# Mutating a minibinder against a DUF4180 domain-containing protein

Target, a DUF4180 domain-containing protein from Gammaproteobacteria: MAAIHREGSGLILGSHDEIAEVLSRSLSQSGIVLNERDLAPAFFDLSTRIAGELFQKIINYHSLLAIVVVDPARYGERFSELVHEHQDHSHIRFFKNQTDAELWLTAVT

Starting minibinder: MTREQRERRRLARRHRRQFRRAVRERGLPPHQIRAFRRFIRLLLDGIIDIDDAERIAREAGWS

Computed backbone of the complex, before any changes:
Amino acid sequence: MAAIHREGSGLILGSHDEIAEVLSRSLSQSGIVLNERDLAPAFFDLSTRIAGELFQKIINYHSLLAIVVVDPARYGERFSELVHEHQDHSHIRFFKNQTDAELWLTAVT
Amino acid sequence: MTREQRERRRLARRHRRQFRRAVRERGLPPHQIRAFRRFIRLLLDGIIDIDDAERIAREAGWS
Repeated sequence: MAAIHREGSGLILGSHDEIAEVLSRSLSQSGIVLNERDLAPAFFDLSTRIAGELFQKIINYHSLLAIVVVDPARYGERFSELVHEHQDHSHIRFFKNQTDAELWLTAVT
Repeated sequence: MTREQRERRRLARRHRRQFRRAVRERGLPPHQIRAFRRFIRLLLDGIIDIDDAERIAREAGWS
């Protein structure tokens, strides 16, 4: 069976240093699902540019990213706006649960 | 062909050699073979930053 939608096992994305690892896993697994446990507080602070740089490279490298966040409002209005802006995005989407994230990645792969 | 295109072709040949070695030594599943082919296409097309390419291949276990 093709295993194309892997969690970032052992990965904590909390600085720009981890972006290449996320990209590598996304490329090698035909997309990646990141859960809240894979994300440090700095990811949710959009002023750090971590999310922005990751998203730009996911798009440029023609890769796929699903992020599972149960309640985006917990991380502030700006993060909620980011989630809304990616509602129908072709490369990057947010989901409330792992199952929907994996279904999307399978459908677009 | 530009200098950058020549450099990317050289890097692609090196990564292909390294990937073949990884396949021989560890065996890699078909989805990683497909991912590597896509990586090479993106590298040759100028889409993947050259600086990122080495890190991506290392993190993926292709080198």

All structures and binding changes described here are computed predictions, not measurements.

1. The starting sequence is the first working design. It has no reliable modelled placement on the target, so no contacts can be assigned to its Ile56, in helix 3. If the binder carried Ile56 to Asn, would its predicted binding get stronger? Result: No, it is predicted to weaken instead. The placement remains uncertain, so contacts cannot explain the loss. Ile56 stays.

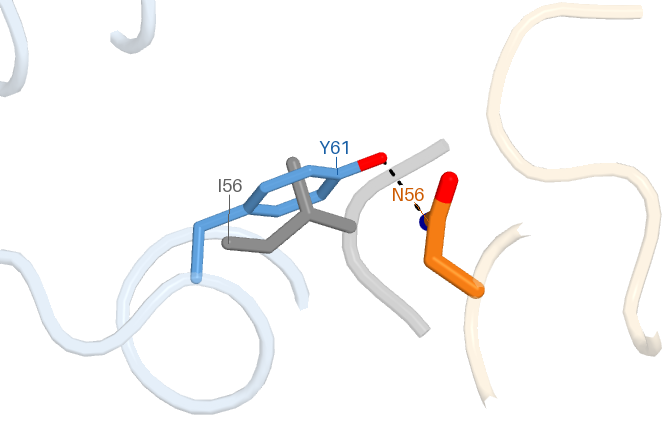
Binder Ile56 to Asn near target Tyr61, with the old binder laid onto the new pose, the old side chain in gray, the new one in orange and target residues in blue. Only one of the repeated predictions is pictured each time, with dashes for its possible hydrogen bonds; the text follows the consensus of the predictions, so the two can differ.

2. Binder Ala35, in helix 2, likewise has no dependable contacts. Is the Ala35 to Val variant worth pursuing for binding? Result: No, it is predicted to bind worse. There is still no trustworthy complex to inspect. Valine branches close to the backbone and suits a helix less well than alanine, which may contribute. Ala35 stays.

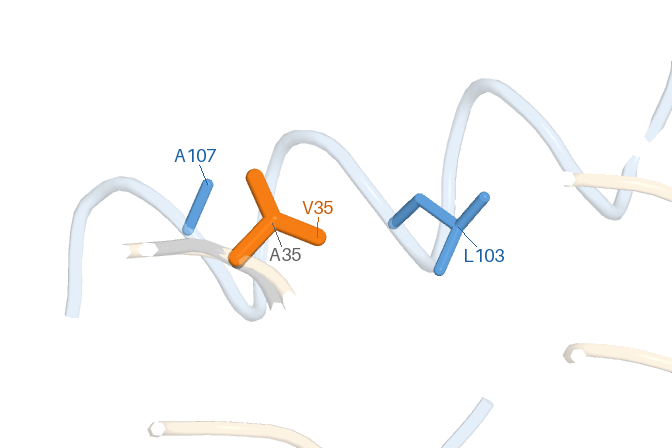
Binder Ala35 to Val near target Leu103 and Ala107, with the old binder laid onto the new pose.

3. Binder Ile47 lies in the loop between helices 2 and 3, with no established partner on the target. True or false: Ile47 to Leu would boost the binder's predicted affinity. Result: False; predicted affinity goes down. The mutation only moves a branch in a hydrophobic side chain, and with neither complex well defined, the cause is unclear. Ile47 stays.

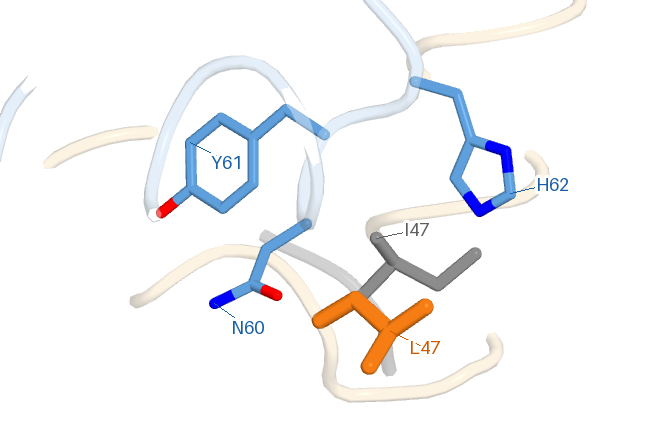
Binder Ile47 to Leu, with target Asn60, Tyr61 and His62.

4. Binder Glu59 is a negatively charged residue in helix 3 whose contacts are also unresolved. Does Glu59 to Tyr impair predicted binding? Result: No, it improves predicted binding greatly. The binder now takes a defined position, with its Tyr59 resting against Ala20 and Glu21 on a target helix. An aromatic ring can cover alanine's methyl group and the carbon stem of glutamate, whereas the old acid may have been repelled by target Glu21. The Tyr59 variant becomes the working design.

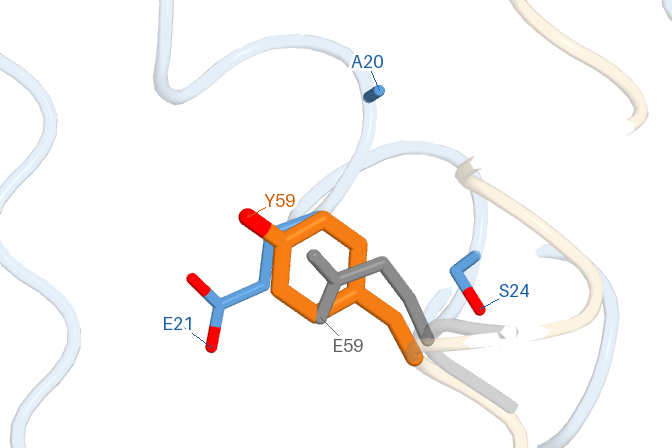
Binder Glu59 to Tyr, with target Ala20, Glu21 and Ser24.

5. Binder Ala60, in helix 3, forms a hydrogen bond through its backbone to target Ser24. Would Ala60 to Ile disrupt binding? Result: Yes, predicted binding is severely disrupted. Ile60 lies against target Ser24 and Ser28, binder Tyr59 reaches target Ser24, and binder Arg38 bonds to the backbone of target His62. However, binder Ile56 loses its packing against target Leu23 and Leu27 and its backbone hydrogen bond to target Ser24. The larger side chain probably props the helices apart, sacrificing hydrophobic contacts worth more than those it adds. Ala60 stays.

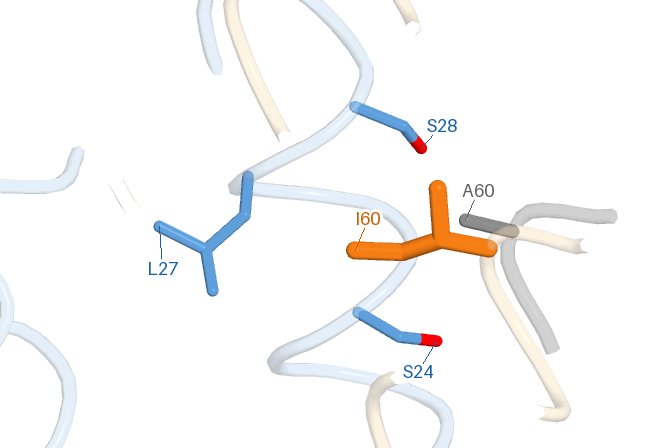
Binder Ala60 to Ile, with target Ser24, Leu27 and Ser28.

6. Binder Asp52, in helix 3, forms a salt bridge with target Lys57 and both touches and hydrogen-bonds to target Tyr61. If the binder carried Asp52 to Met, would its binding get stronger? Result: No, predicted binding stays about the same. Met52 settles against target Ala20, Leu23 and Lys57, and binder Arg38 bonds to the backbone of target His62. Meanwhile, binder Asp49 loses its backbone hydrogen bond to target Tyr61, and binder Ile56 leaves target Leu23. The new contacts, mostly nonpolar, appear to offset those lost. With no clear gain, the working design keeps Asp52.

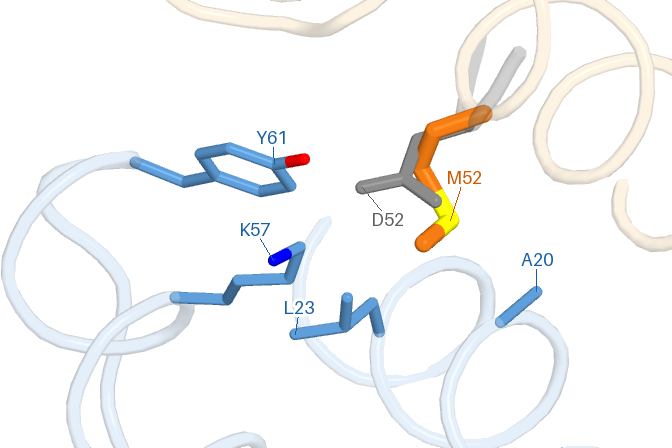
Binder Asp52 to Met, with target Ala20, Leu23, Lys57 and Tyr61.

7. Ser63 ends the binder's terminal loop and makes no lasting contact with the target. Is the Ser63 to Pro variant worth pursuing for binding? Result: No, it is expected to bind worse. Pro63 also finds no stable partner. Binder Arg38 gains a hydrogen bond to the backbone of target His62, but binder Trp62 comes away from target Ser28. Proline restricts the backbone of the residue before it, which may be how a position outside the interface displaces a neighbour within it. Ser63 stays.

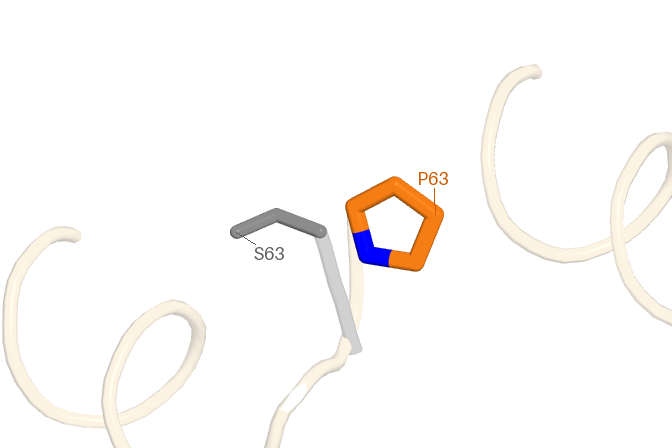
Binder Ser63 to Pro, with no target residue close enough to be drawn.

8. Binder Tyr59, in helix 3, covers target Ala20 and Glu21. True or false: Tyr59 to His would boost the binder's affinity. Result: False; computed affinity falls. His59 keeps the contact with target Glu21 but not with Ala20, and binder Arg55 loses its hydrogen bond to the backbone of target Asp17. The smaller, more polar ring seems to cover too little of the target helix to hold this part of the binder in place. Tyr59 stays.

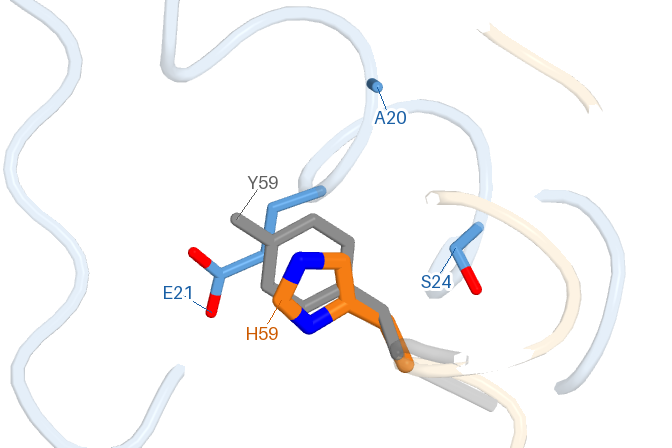
Binder Tyr59 to His, with target Ala20, Glu21 and Ser24.

9. Binder Leu42, in helix 2, leans on target Tyr61 and His62, where a helix gives way to a loop. Does Leu42 to Ala impair binding? Result: Yes, predicted binding is badly impaired. The binder can no longer be placed with confidence, so there are no new contacts to interpret. A lone methyl group is probably too short to span the gap that leucine fills. The mutation is dropped.

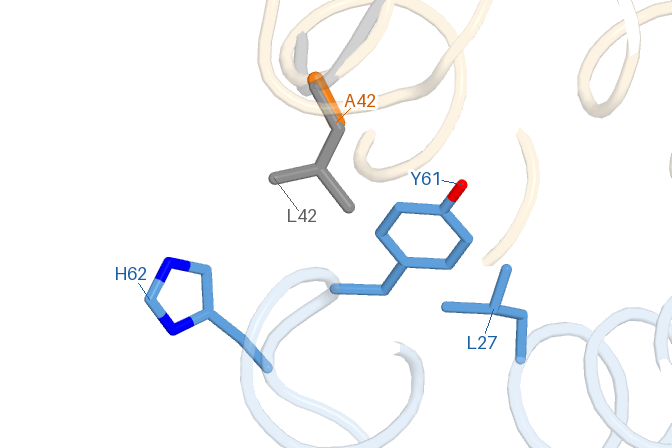
Binder Leu42 to Ala, with target Leu27, Tyr61 and His62.

10. Binder Leu42 meets target Tyr61 and His62 with a purely nonpolar side chain. Would Leu42 to Lys disrupt binding? Result: No, it enhances predicted binding. Lys42 forms hydrogen bonds to the backbone of the same target residues. In addition, binder Arg38 bonds to target Ser30, and binder Ile47 comes against target His62. Backbone carbonyls at the end of a helix often lack partners, so lysine plausibly preserves leucine's reach while offering them a positively charged donor. Lys42 joins Tyr59 in the working design.

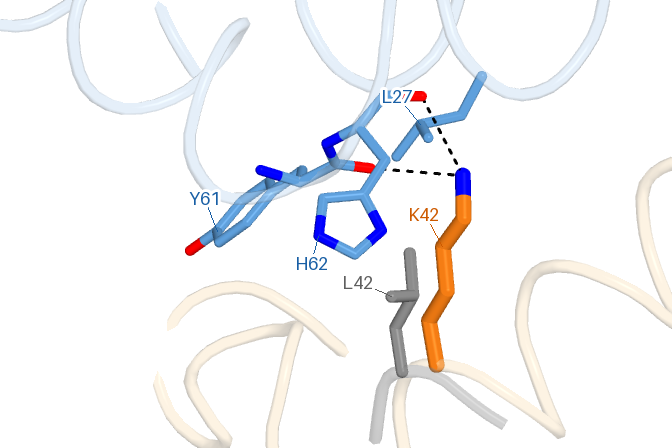
Binder Leu42 to Lys, with target Leu27, Tyr61 and His62.

11. In this working design, the backbone of binder Ala60 still bonds to target Ser24. If the binder carried Ala60 to Gly, would its binding get stronger? Result: No, it is predicted to weaken sharply. Gly60 only grazes target Ser24. Binder Arg38 switches from target Ser30 to the backbone of target Leu27 and Gln29, and binder Lys42 picks up contact with target Leu27. Binder Gln32 and Arg55 lose their hydrogen bonds to the target backbone at Ser28 and Asp17, respectively. Glycine may loosen helix 3 and remove a snugly fitting methyl group, letting the interface shift. Ala60 stays.

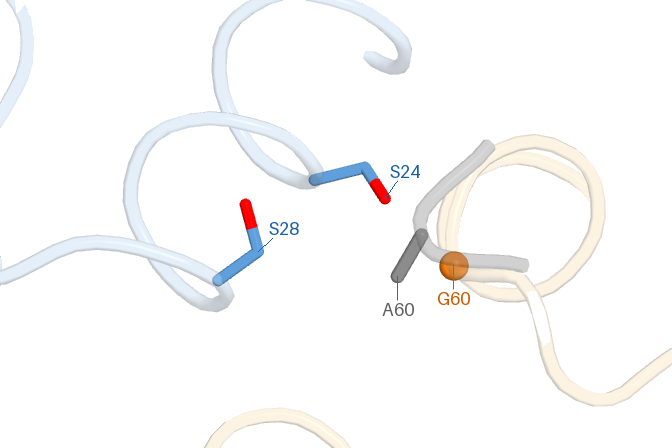
Binder Ala60 to Gly, with target Ser24 and Ser28.

12. Binder Lys42 reaches from helix 2 to the backbone of target Tyr61 and His62. Is the Lys42 to Trp variant worth pursuing for binding? Result: No, it is predicted to bind far worse. No reliable arrangement of the two proteins emerges. Since leucine is tolerated here, hydrophobicity alone is an unlikely cause. More probably the broad, rigid ring does not fit, and it cannot reproduce lysine's hydrogen bonds. Lys42 stays.

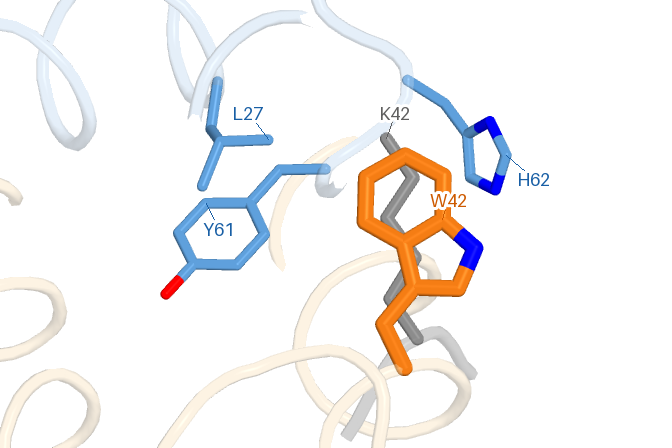
Binder Lys42 to Trp, with target Leu27, Tyr61 and His62.

13. Binder Ala35, in helix 2, sits against target Ser28 in the working design. True or false: Ala35 to Lys would boost the binder's affinity. Result: False; predicted affinity drops steeply. The modelled complex becomes too uncertain to show new contacts. Where a residue as short as alanine already touches the target, there is probably little room for a long, charged side chain. Ala35 stays.

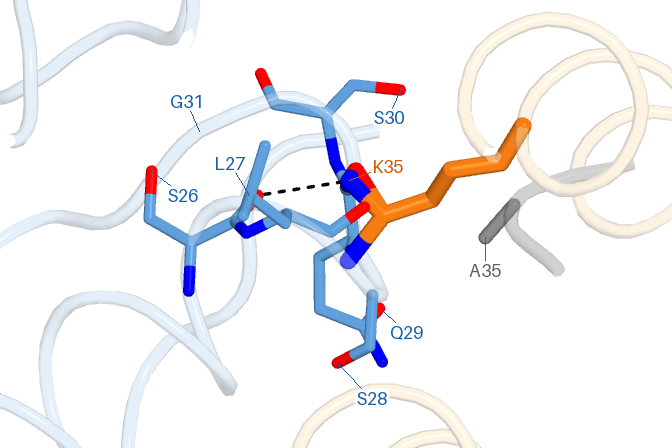
Binder Ala35 to Lys, with the target stretch from Ser26 to Gly31.

14. Binder Lys42 donates hydrogen bonds to the backbone of target Tyr61 and His62. Does Lys42 to Asp impair binding? Result: Yes, modelled binding is greatly impaired. Asp42 hardly reaches target Tyr61. Other hydrogen bonds disappear too: binder Gln32 to the backbone of target Ser28, binder Arg38 to target Ser30, and the backbone of binder Asp49 to target Tyr61. Short and negatively charged, aspartate has no hydrogen to offer the carbonyls, and losing that anchor likely unsettles the surrounding contacts. Lys42 stays.

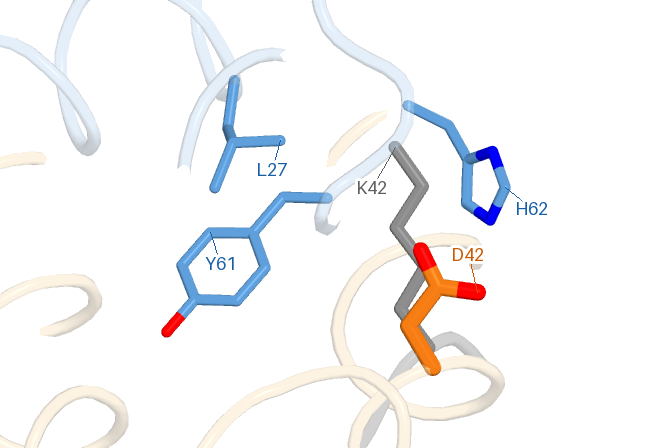
Binder Lys42 to Asp, with target Leu27, Tyr61 and His62.

15. Binder Ala35 provides a close contact between helix 2 and target Ser28. Would Ala35 to Asn disrupt binding? Result: Yes, the predicted disruption is large. The binder again loses its defined position. Asparagine could in principle hydrogen-bond to a serine, but it is bulkier than alanine and less suited to a helix. Taken with valine and lysine, it suggests that small size matters most here. Ala35 stays.

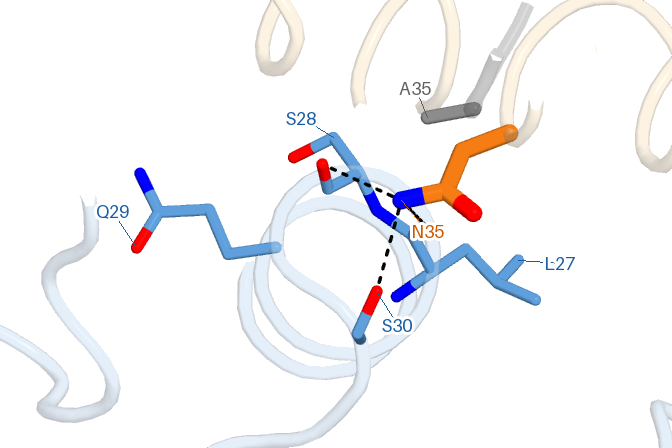
Binder Ala35 to Asn, with target Leu27, Ser28, Gln29 and Ser30.

16. Binder Tyr59 extends from helix 3 across target Ala20 and Glu21. If the binder carried Tyr59 to Ser, would its binding get stronger? Result: No, it is predicted to become much weaker. Ser59 merely brushes target Glu21 and Ser24. Binder Arg55 loses its bond to the backbone of target Asp17 and lies near target Lys57, another positive charge, while binder Gln32 releases the backbone of target Ser28. Histidine costs less than serine, consistent with this position depending on the surface a large ring can cover. Tyr59 stays.

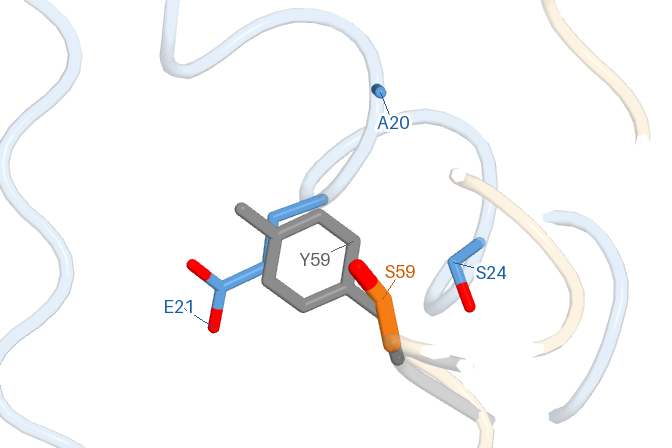
Binder Tyr59 to Ser, with target Ala20, Glu21 and Ser24.

The best design overall carries Glu59 to Tyr and Leu42 to Lys. It is predicted to bind far better than the start, through a confidently modelled interface.

Final sequence: MTREQRERRRLARRHRRQFRRAVRERGLPPHQIRAFRRFIRKLLDGIIDIDDAERIARYAGWS

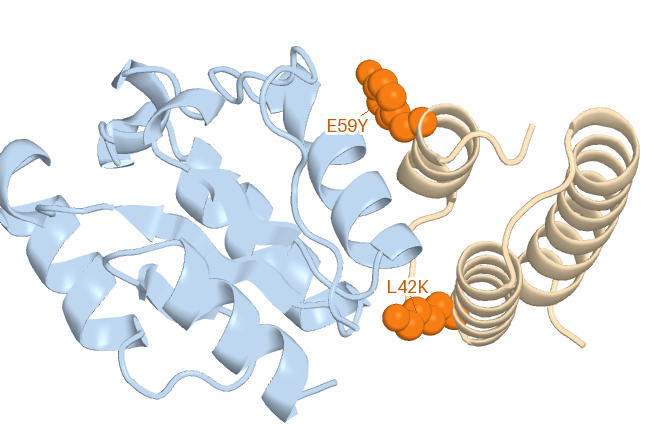
The whole final complex, with the target in pale blue, the binder in pale orange and binder Lys42 and Tyr59 as orange spheres.

Against this target, the predictions favor a binder with two anchors. One is a large aromatic side chain at binder position 59, covering target Ala20 and Glu21. The other is a long, flexible hydrogen-bond donor at binder position 42, reaching the backbone of target Tyr61 and His62. They also favor alanine at binder positions 35 and 60, where the helices pass close to target Ser28 and Ser24.

Between the anchors, the binder's hydrophobic Ile56 lies against target Leu23, Ser24, Leu27 and Tyr61, and the binder loop of Ile47, Ile48 and Asp49 gathers around that same tyrosine. Binder position 52 accepts either an aspartate that pairs with target Lys57 or a methionine that supplies nonpolar contact. Binder Gln32, Arg38 and Arg55 add hydrogen bonds and Trp62 adds packing, though no design tests these residues directly.

On the binder, the predictions argue against enlarging Ala35, enlarging or shrinking Ala60, using a smaller or acidic residue at 59, and placing a tiny, acidic or bulky aromatic residue at 42. They also disfavor proline after Trp62 and, on the weaker evidence of poorly defined complexes, Asn56 and Leu47.